Engineer: The target is gamma-glutamylcyclotransferase from Spongiibacter: MSTDQALLPVAVYGTLRQGQSNHHMLHGKTPLEQGWLEGFQLFDFGSHPAAVRGKSRLYVEIYSVSADELRRLDALEDYNPNRPARSLYLRETISSPSGAPCWIYLYNRPLHHRPIIASGRWQGPTTLR

The starting design is an 83-residue minibinder: MLIKNEKDLELLREIIVEFIKEEVKFVASVYEDPSFSLSEEEFNRILEEVYEIIKKIGEIDRDVVRRNVFSAIFKNYQKKKAQ

Backbone model:
């Protein structure tokens, strides 16, 4: 109960970042912090990226979210805590660049032939380039 | 499934239509707004938007299609509420 997940901020690395297609879901907020995380690998799905745990770095923006906002982010990422094996992304606890606990959505399906985003910083959809 | 021909593009449209119908209900549930629906114009605009995205990617991955449909419907819902 004291570790209620709805109270943590969310680290975003893709379409929810400032200037990206889903940022509107954060209702015009500015990030609490932004920076680099170690221990992740970023992949390109064309319209969006997906991160997994790995040996590289990942650029994130950190946002506060309400319980309603978190529920809507879960819907976007297809995270279902009652059926985690069926979820497209899993919501997991990590440390922010400053060391604070926060949520992140990590991809939970086979990566197949997806290209690596070697920089660790998603630059927007490849479908727009 | 790589997009190779016109039959694949016809299948893509069918898949997008299927997801639009499903995701409208899901968005309505997420926002607790049972009156939410799409006009014919909104439906067709979302269909074409997602179709062009997936066509440019060049591959039909149902999870990628679903995510793009959901994102487009969410955006449409937010525009309606801002009006």
């Amino acid at each position: 109960m004291s570790t209620d997940q709805a109270l943590l901020p969310v680290a975003v690395y893709g379409t929810l970042r400032q200037g990206q297609s889903n940022h509107h879901m954060l209702h015009g907020k500015t990030p609490l912090e932004q920076g680099w995380l170690e221990g992740f690998q970023l992949f390109d799905f064309g319209s969006h990226p997906a991160a997994v745990r790995g040996k590289s770095r990942l650029y994130v923006e950190i946002y506060s979210v309400s319980a309603d906002e978190l529920r809507r982010l879960d819907a976007l990422e297809d995270y279902n805590p009652n059926r985690p094996a069926r979820s497209l992304y899993l919501r997991e606890t990590i440390s922010s660049p400053s060391g604070a606990p926060c949520w992140i959505y990590l991809y939970n399906r086979p990566l197949h032939h997806r290209p690596i985003i070697a920089s660790g910083r998603w630059q927007g959809p490849t479908t727009l380039r | 499934m790589l997009i190779k021909n016109e039959k694949d593009l016809e299948l893509l449209r069918e898949i997008i239509v299927e997801f639009i119908k499903e995701e409208v209900k899901f968005v309505a549930s997420v926002y607790e707004d049972p009156s939410f629906s799409l006009s014919e114009e909104e439906f067709n605009r979302i269909l074409e938007e997602v179709y062009e995205i997936i066509k440019k990617i060049g591959e039909i991955d149902r999870d990628v299609v679903r995510r793009n449909v959901f994102s487009a419907i969410f955006k449409n819902y937010q525009k309606k509420k801002a009006q």

How does it sit?

Analyst: The structures and binding effects are all computational predictions, with no experimental measurement behind them. The binder's third helix makes most of the contacts. Its R67 hydrogen-bonds to target T15 and forms a salt bridge with E77, while its N68 and S71 hydrogen-bond to target S47 and N22. Binder F70 rests on target A75 and L76, and binder F74 on target M25 and R72. The first helix lies against the target's R71, R72 and A75, the second reaches its G46 and T127, and binder E59 and D61, in a loop, pair with target R114.

Engineer: What does the substitution S71H do in the binder's third helix?

Analyst: It underperforms the start by a wide margin in silico. Histidine keeps the hydrogen bond to target N22, but binder V30 loses its contacts with target R71 and R72. The larger side chain may disturb how the binder sits.

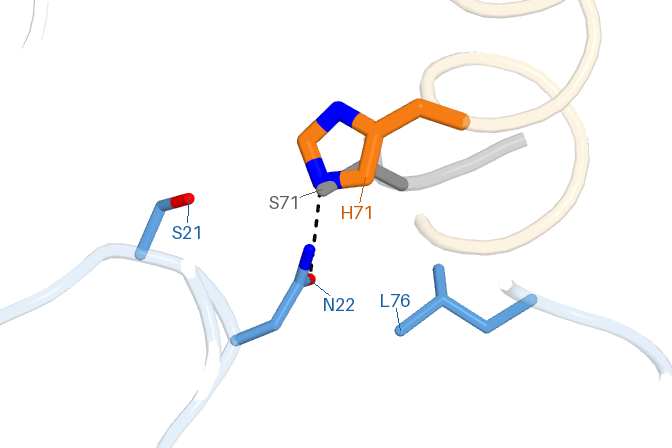
S71H beside target S21, N22 and L76, with the old side chain gray, the new one orange and target residues blue. The close-ups each come from a single predicted structure, whose polar contacts are dashed; the text follows the consensus of the predictions, so the two can differ.

Engineer: And R67F, one turn earlier?

Analyst: It comes out level in silico, so the start remains the working design. Arginine's bonds to target T15 and E77 go, as does its contact with L76. Phenylalanine stays against target H48 and adds L88 and Y89, so nonpolar packing plausibly offsets the polar losses.

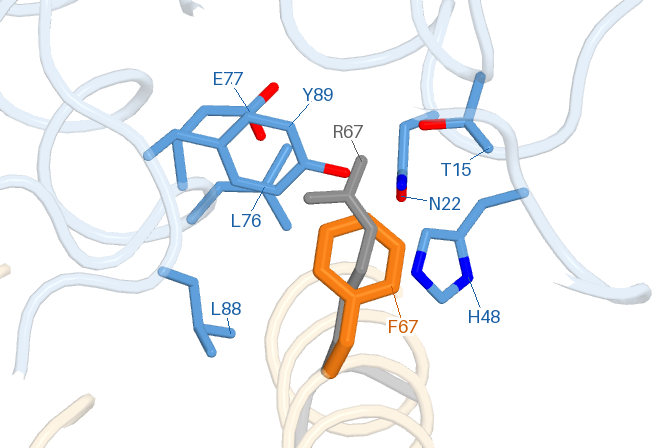
R67F among target T15, H48, L76, E77, L88 and Y89.

Engineer: How does I57E+S71D fare?

Analyst: The pair underperforms heavily in silico, with no reliable pose. Binder I57 normally lies against target G46 and T127, and binder S71 bonds to target N22. Burying a carboxylate at either site could be costly, but the effects cannot be separated.

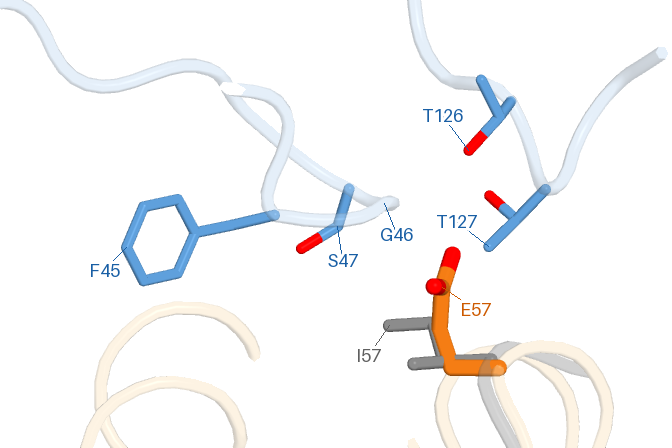
I57E near target F45, G46, S47 and T127, with the variant laid onto the earlier design's pose.

Engineer: What about R67T?

Analyst: In silico it underperforms badly, and its placement is uncertain. Threonine is probably too short either to reach target T15 and E77, as arginine does, or to supply phenylalanine's broad packing.

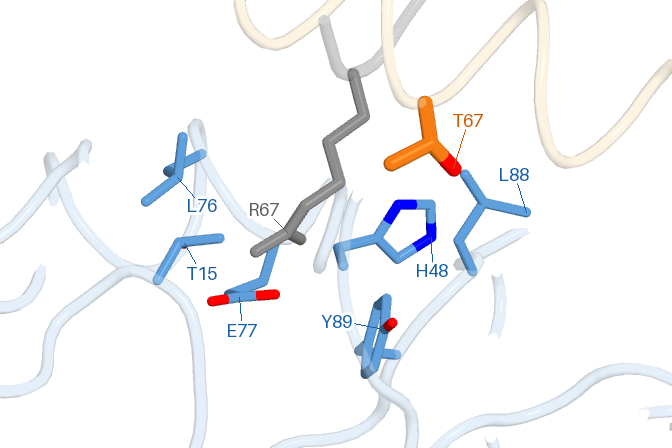
R67T with target T15, H48, L76, E77, L88 and Y89.

Engineer: What happens with V64Y+K75S?

Analyst: This variant greatly underperforms in silico and has no dependable docking arrangement. In the working design, binder V64 rests on target H48, while binder K75 only grazes target H24. Crowding by tyrosine is plausible, though this round does not isolate it.

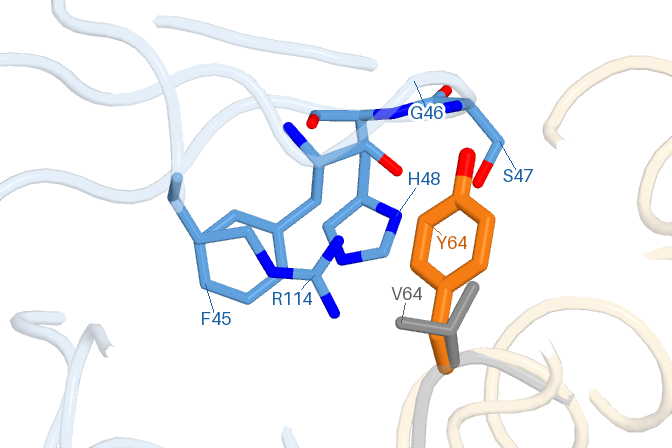
V64Y near target F45, S47, H48 and R114, with the variant laid onto the earlier design's pose.

Engineer: How does S71I compare?

Analyst: It underperforms severely in silico, without a trustworthy pose. Isoleucine cannot replace serine's hydrogen bond to target N22, and its branched bulk may not fit.

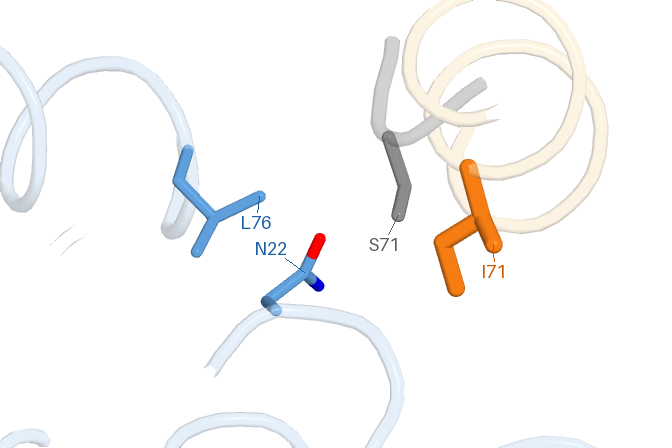
S71I beside target N22 and L76.

Engineer: What comes of K7E+Y31F, both in the first helix?

Analyst: The pair outperforms the start in silico and becomes the working design. Binder position 7 has no consistent target contact with either charge, and position 31 leans on target R72 with or without its hydroxyl. Binder K75 now settles against target H24. Neither substitution can take sole credit.

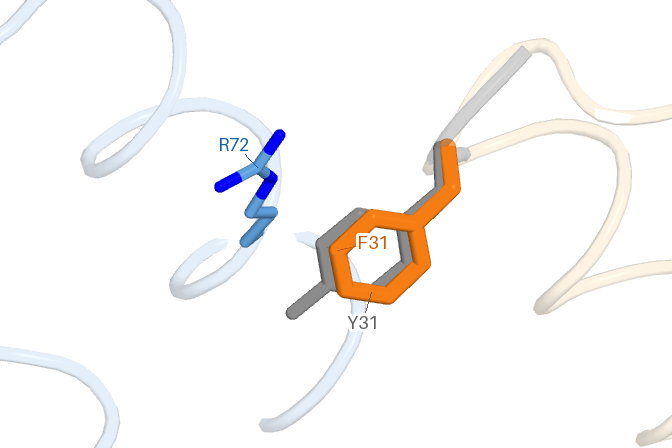
Y31F against target R72.

Engineer: And F74Y, back on the third helix?

Analyst: F74Y outperforms the working design in silico and is carried forward. Both rings lie against target H24, M25 and R72. A hydroxyl may suit that partly polar patch, but no new contact explains the gain.

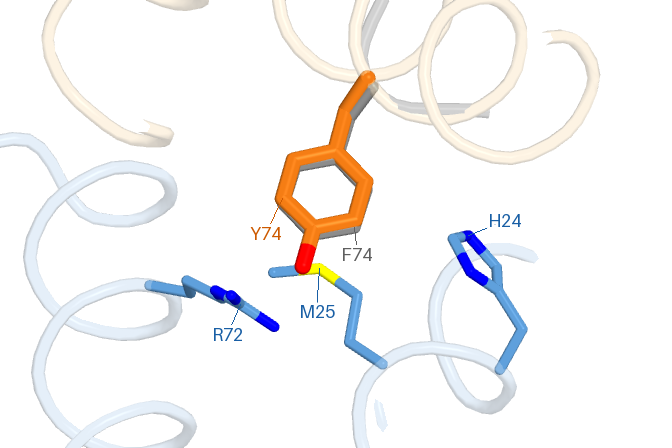
F74Y against target H24, M25 and R72.

Engineer: What does K56M do in the second helix?

Analyst: Performance holds steady in silico, so lysine stays. In the working design it only brushes target T127. Methionine packs against that residue more fully, with no evident benefit.

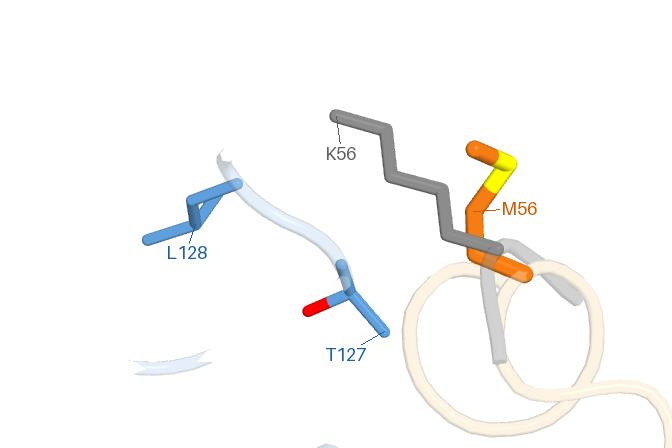
K56M near target T127 and L128.

Engineer: And E59Q, in the loop that follows?

Analyst: It ties in silico and is not kept. Glutamate's salt bridge with target R114 gives way to a marginal contact. That bridge appears dispensable, perhaps because binder D61 pairs with the same arginine.

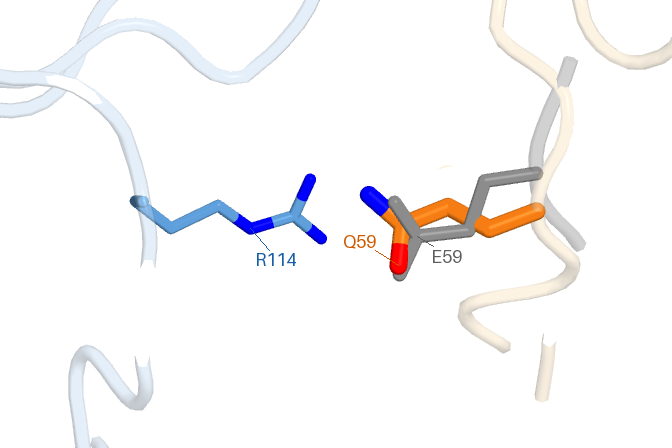
E59Q beside target R114.

Engineer: What about S39T?

Analyst: There is no appreciable change in silico, and serine remains. Neither side chain keeps contact with the target from this binder loop.

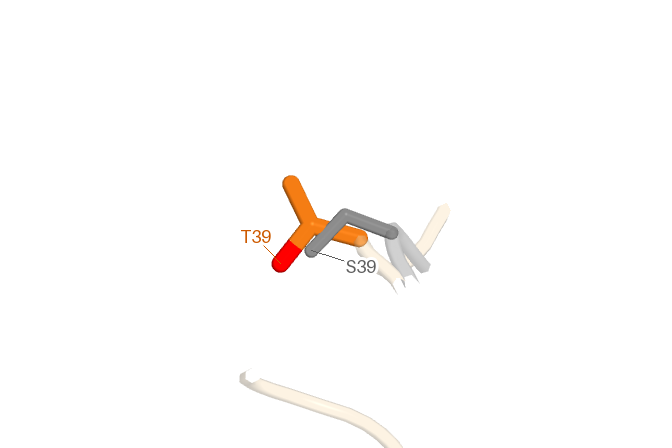
S39T, with no target residue close enough to be drawn.

Engineer: How does D61W do?

Analyst: It underperforms sharply in silico, leaving the pose unresolved. Tryptophan cannot form aspartate's salt bridge with target R114. Lost charge, added bulk or an altered loop shape could each be responsible.

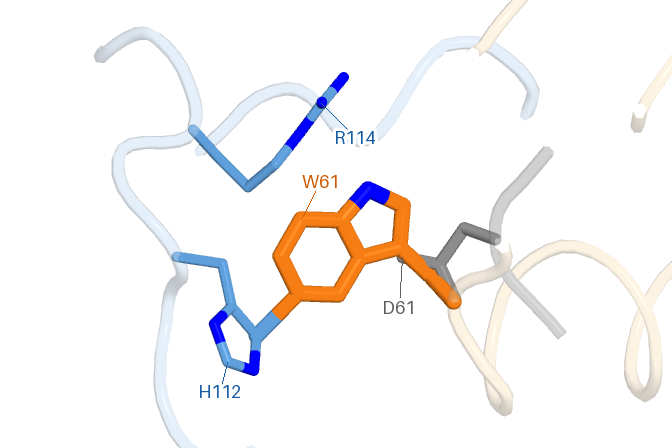
D61W near target H112 and R114.

Engineer: What is the result for F70D?

Analyst: F70D underperforms by a large margin in silico, and no convincing placement emerges. Phenylalanine covers the nonpolar target residues A75 and L76. Aspartate offers them little surface and brings a charge they cannot pair with.

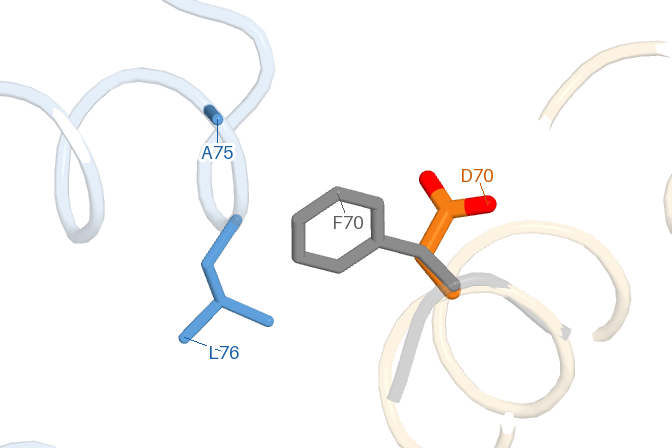
F70D beside target A75 and L76, with the variant laid onto the earlier design's pose.

Engineer: And F31P+K55R?

Analyst: Together they underperform in silico, so both are dropped. Proline hardly reaches target R72, where phenylalanine packs, and binder V30 loses its backbone hydrogen bond to target R71. New hydrogen bonds from binder Y74 and Q78 do not compensate. Position 55 has no lasting contact either way, so proline distorting the first helix is a likely but unproven cause.

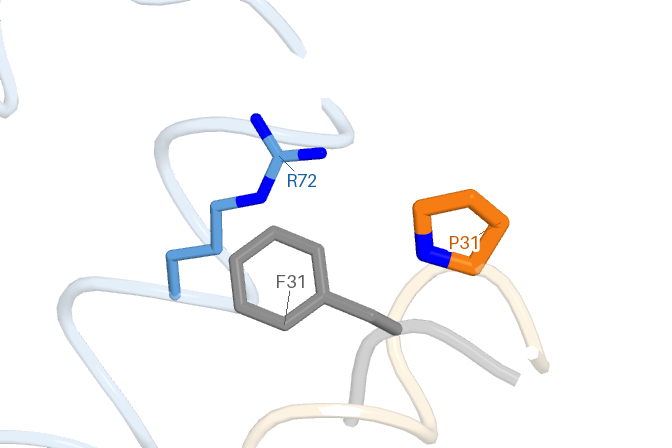
F31P beside target R72.

Engineer: What does V64F give?

Analyst: In silico it underperforms markedly. Like valine in the working design, phenylalanine touches target F45 and H48, and binder Q78 even gains hydrogen bonds to target H24 and H27. The contacts do not explain the drop, although the V64Y variant also fits the idea that a ring is too large here.

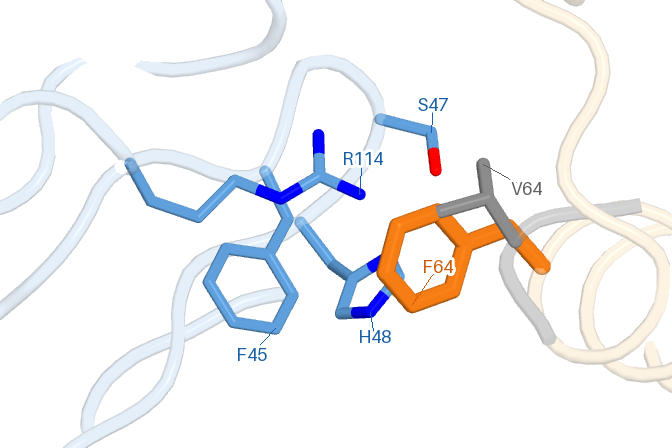
V64F among target F45, S47, H48 and R114.

Engineer: How about S71F?

Analyst: It underperforms the working design by far in silico. The ring finds target H48 and L76 but gives up the hydrogen bond to N22, and binder R67 loses its hold on target T15 and L76. Every replacement at binder position 71 is larger than serine, which suggests that space is tight.

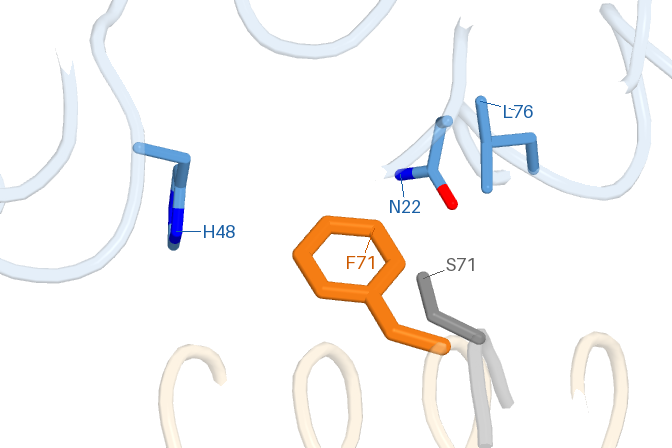
S71F among target N22, H48 and L76.

Engineer: What happens with F70A?

Analyst: Alanine underperforms steeply in silico. It scarcely meets target A75 and L76, and the hydrogen bonds from binder V30 to target R71 and from binder R66 to target L76 disappear. The phenylalanine ring seems to help seat the surrounding interface.

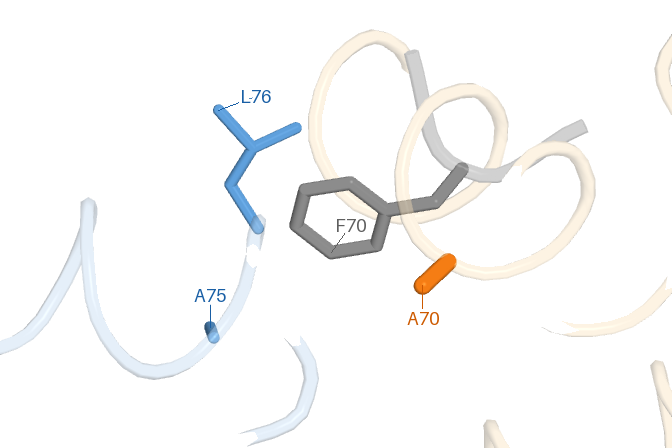
F70A beside target A75 and L76.

Engineer: And F70Y?

Analyst: It underperforms in silico, though less than alanine or aspartate. Tyrosine keeps the packing on target A75 and L76 and adds a hydrogen bond to the backbone of target R72. That bond may not repay the cost of taking the hydroxyl out of water.

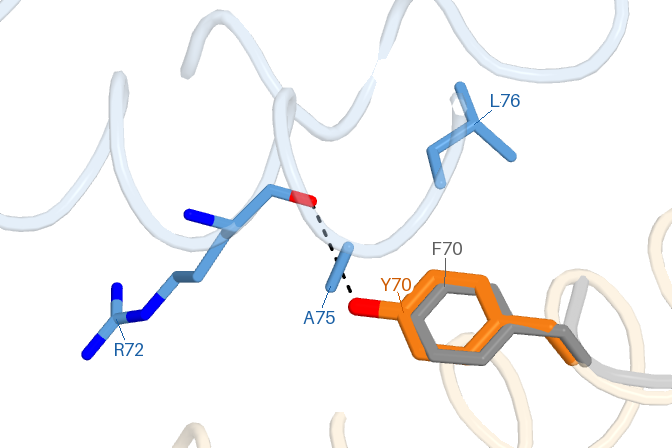
F70Y with target R72, A75 and L76.

Engineer: What does Q78E do, toward the end of the binder's third helix?

Analyst: Q78E outperforms the working design in silico and is adopted. Glutamine only skims target H27, whereas glutamate hydrogen-bonds to target H24. A carboxylate is a good acceptor for a histidine NH, which may explain the gain.

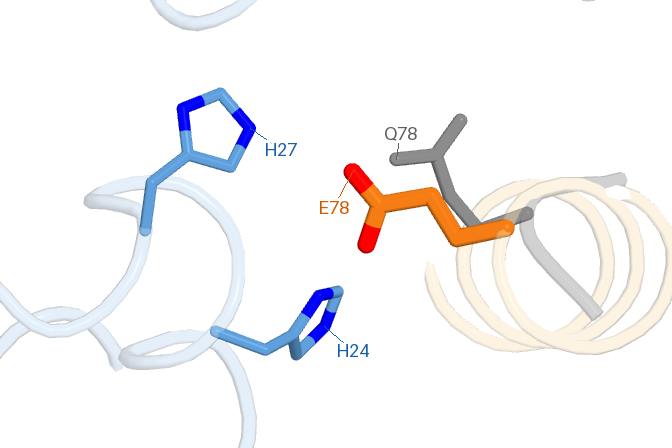
Q78E near target H24 and H27.

Engineer: Which design is best overall?

Analyst: The one with K7E+Y31F+F74Y+Q78E, which far outperforms the start in silico and has a confidently predicted interface. Its sequence is: MLIKNEEDLELLREIIVEFIKEEVKFVASVFEDPSFSLSEEEFNRILEEVYEIIKKIGEIDRDVVRRNVFSAIYKNYEKKKAQ

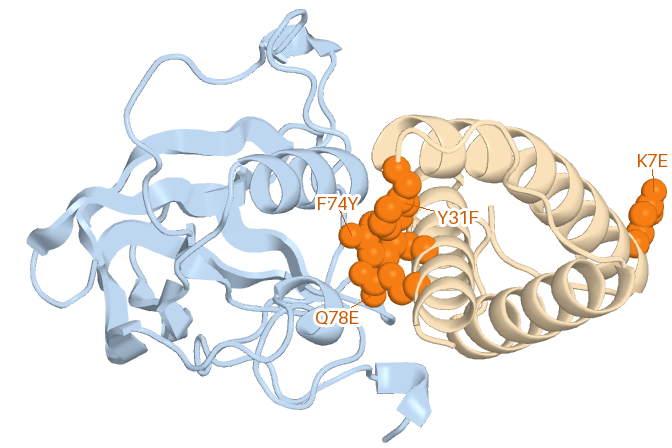
The final complex, with the target pale blue, the binder pale orange and side chains that differ from the start as orange spheres.

Engineer: So what does this target want from a binder?

Analyst: The predictions favor an interface carried by the third helix. Binder position 70 suits phenylalanine over target A75 and L76, and position 71 a small serine bonding to target N22. Position 67 needs reach, from arginine's polar bonds or phenylalanine's packing, while position 64 suits a compact valine against target H48. Binder Y74 and E78 are favored around target H24.

Beyond that helix, the predictions support keeping binder D61 paired with target R114, and F31 against target R72, though F31's gain comes only alongside E7. Binder positions 39, 56 and 59 tolerate the substitutions tried. The changes to avoid are bulk at 61, 64 or 71, threonine at 67, a small, charged or hydroxyl-bearing side chain at 70, and probably proline at 31.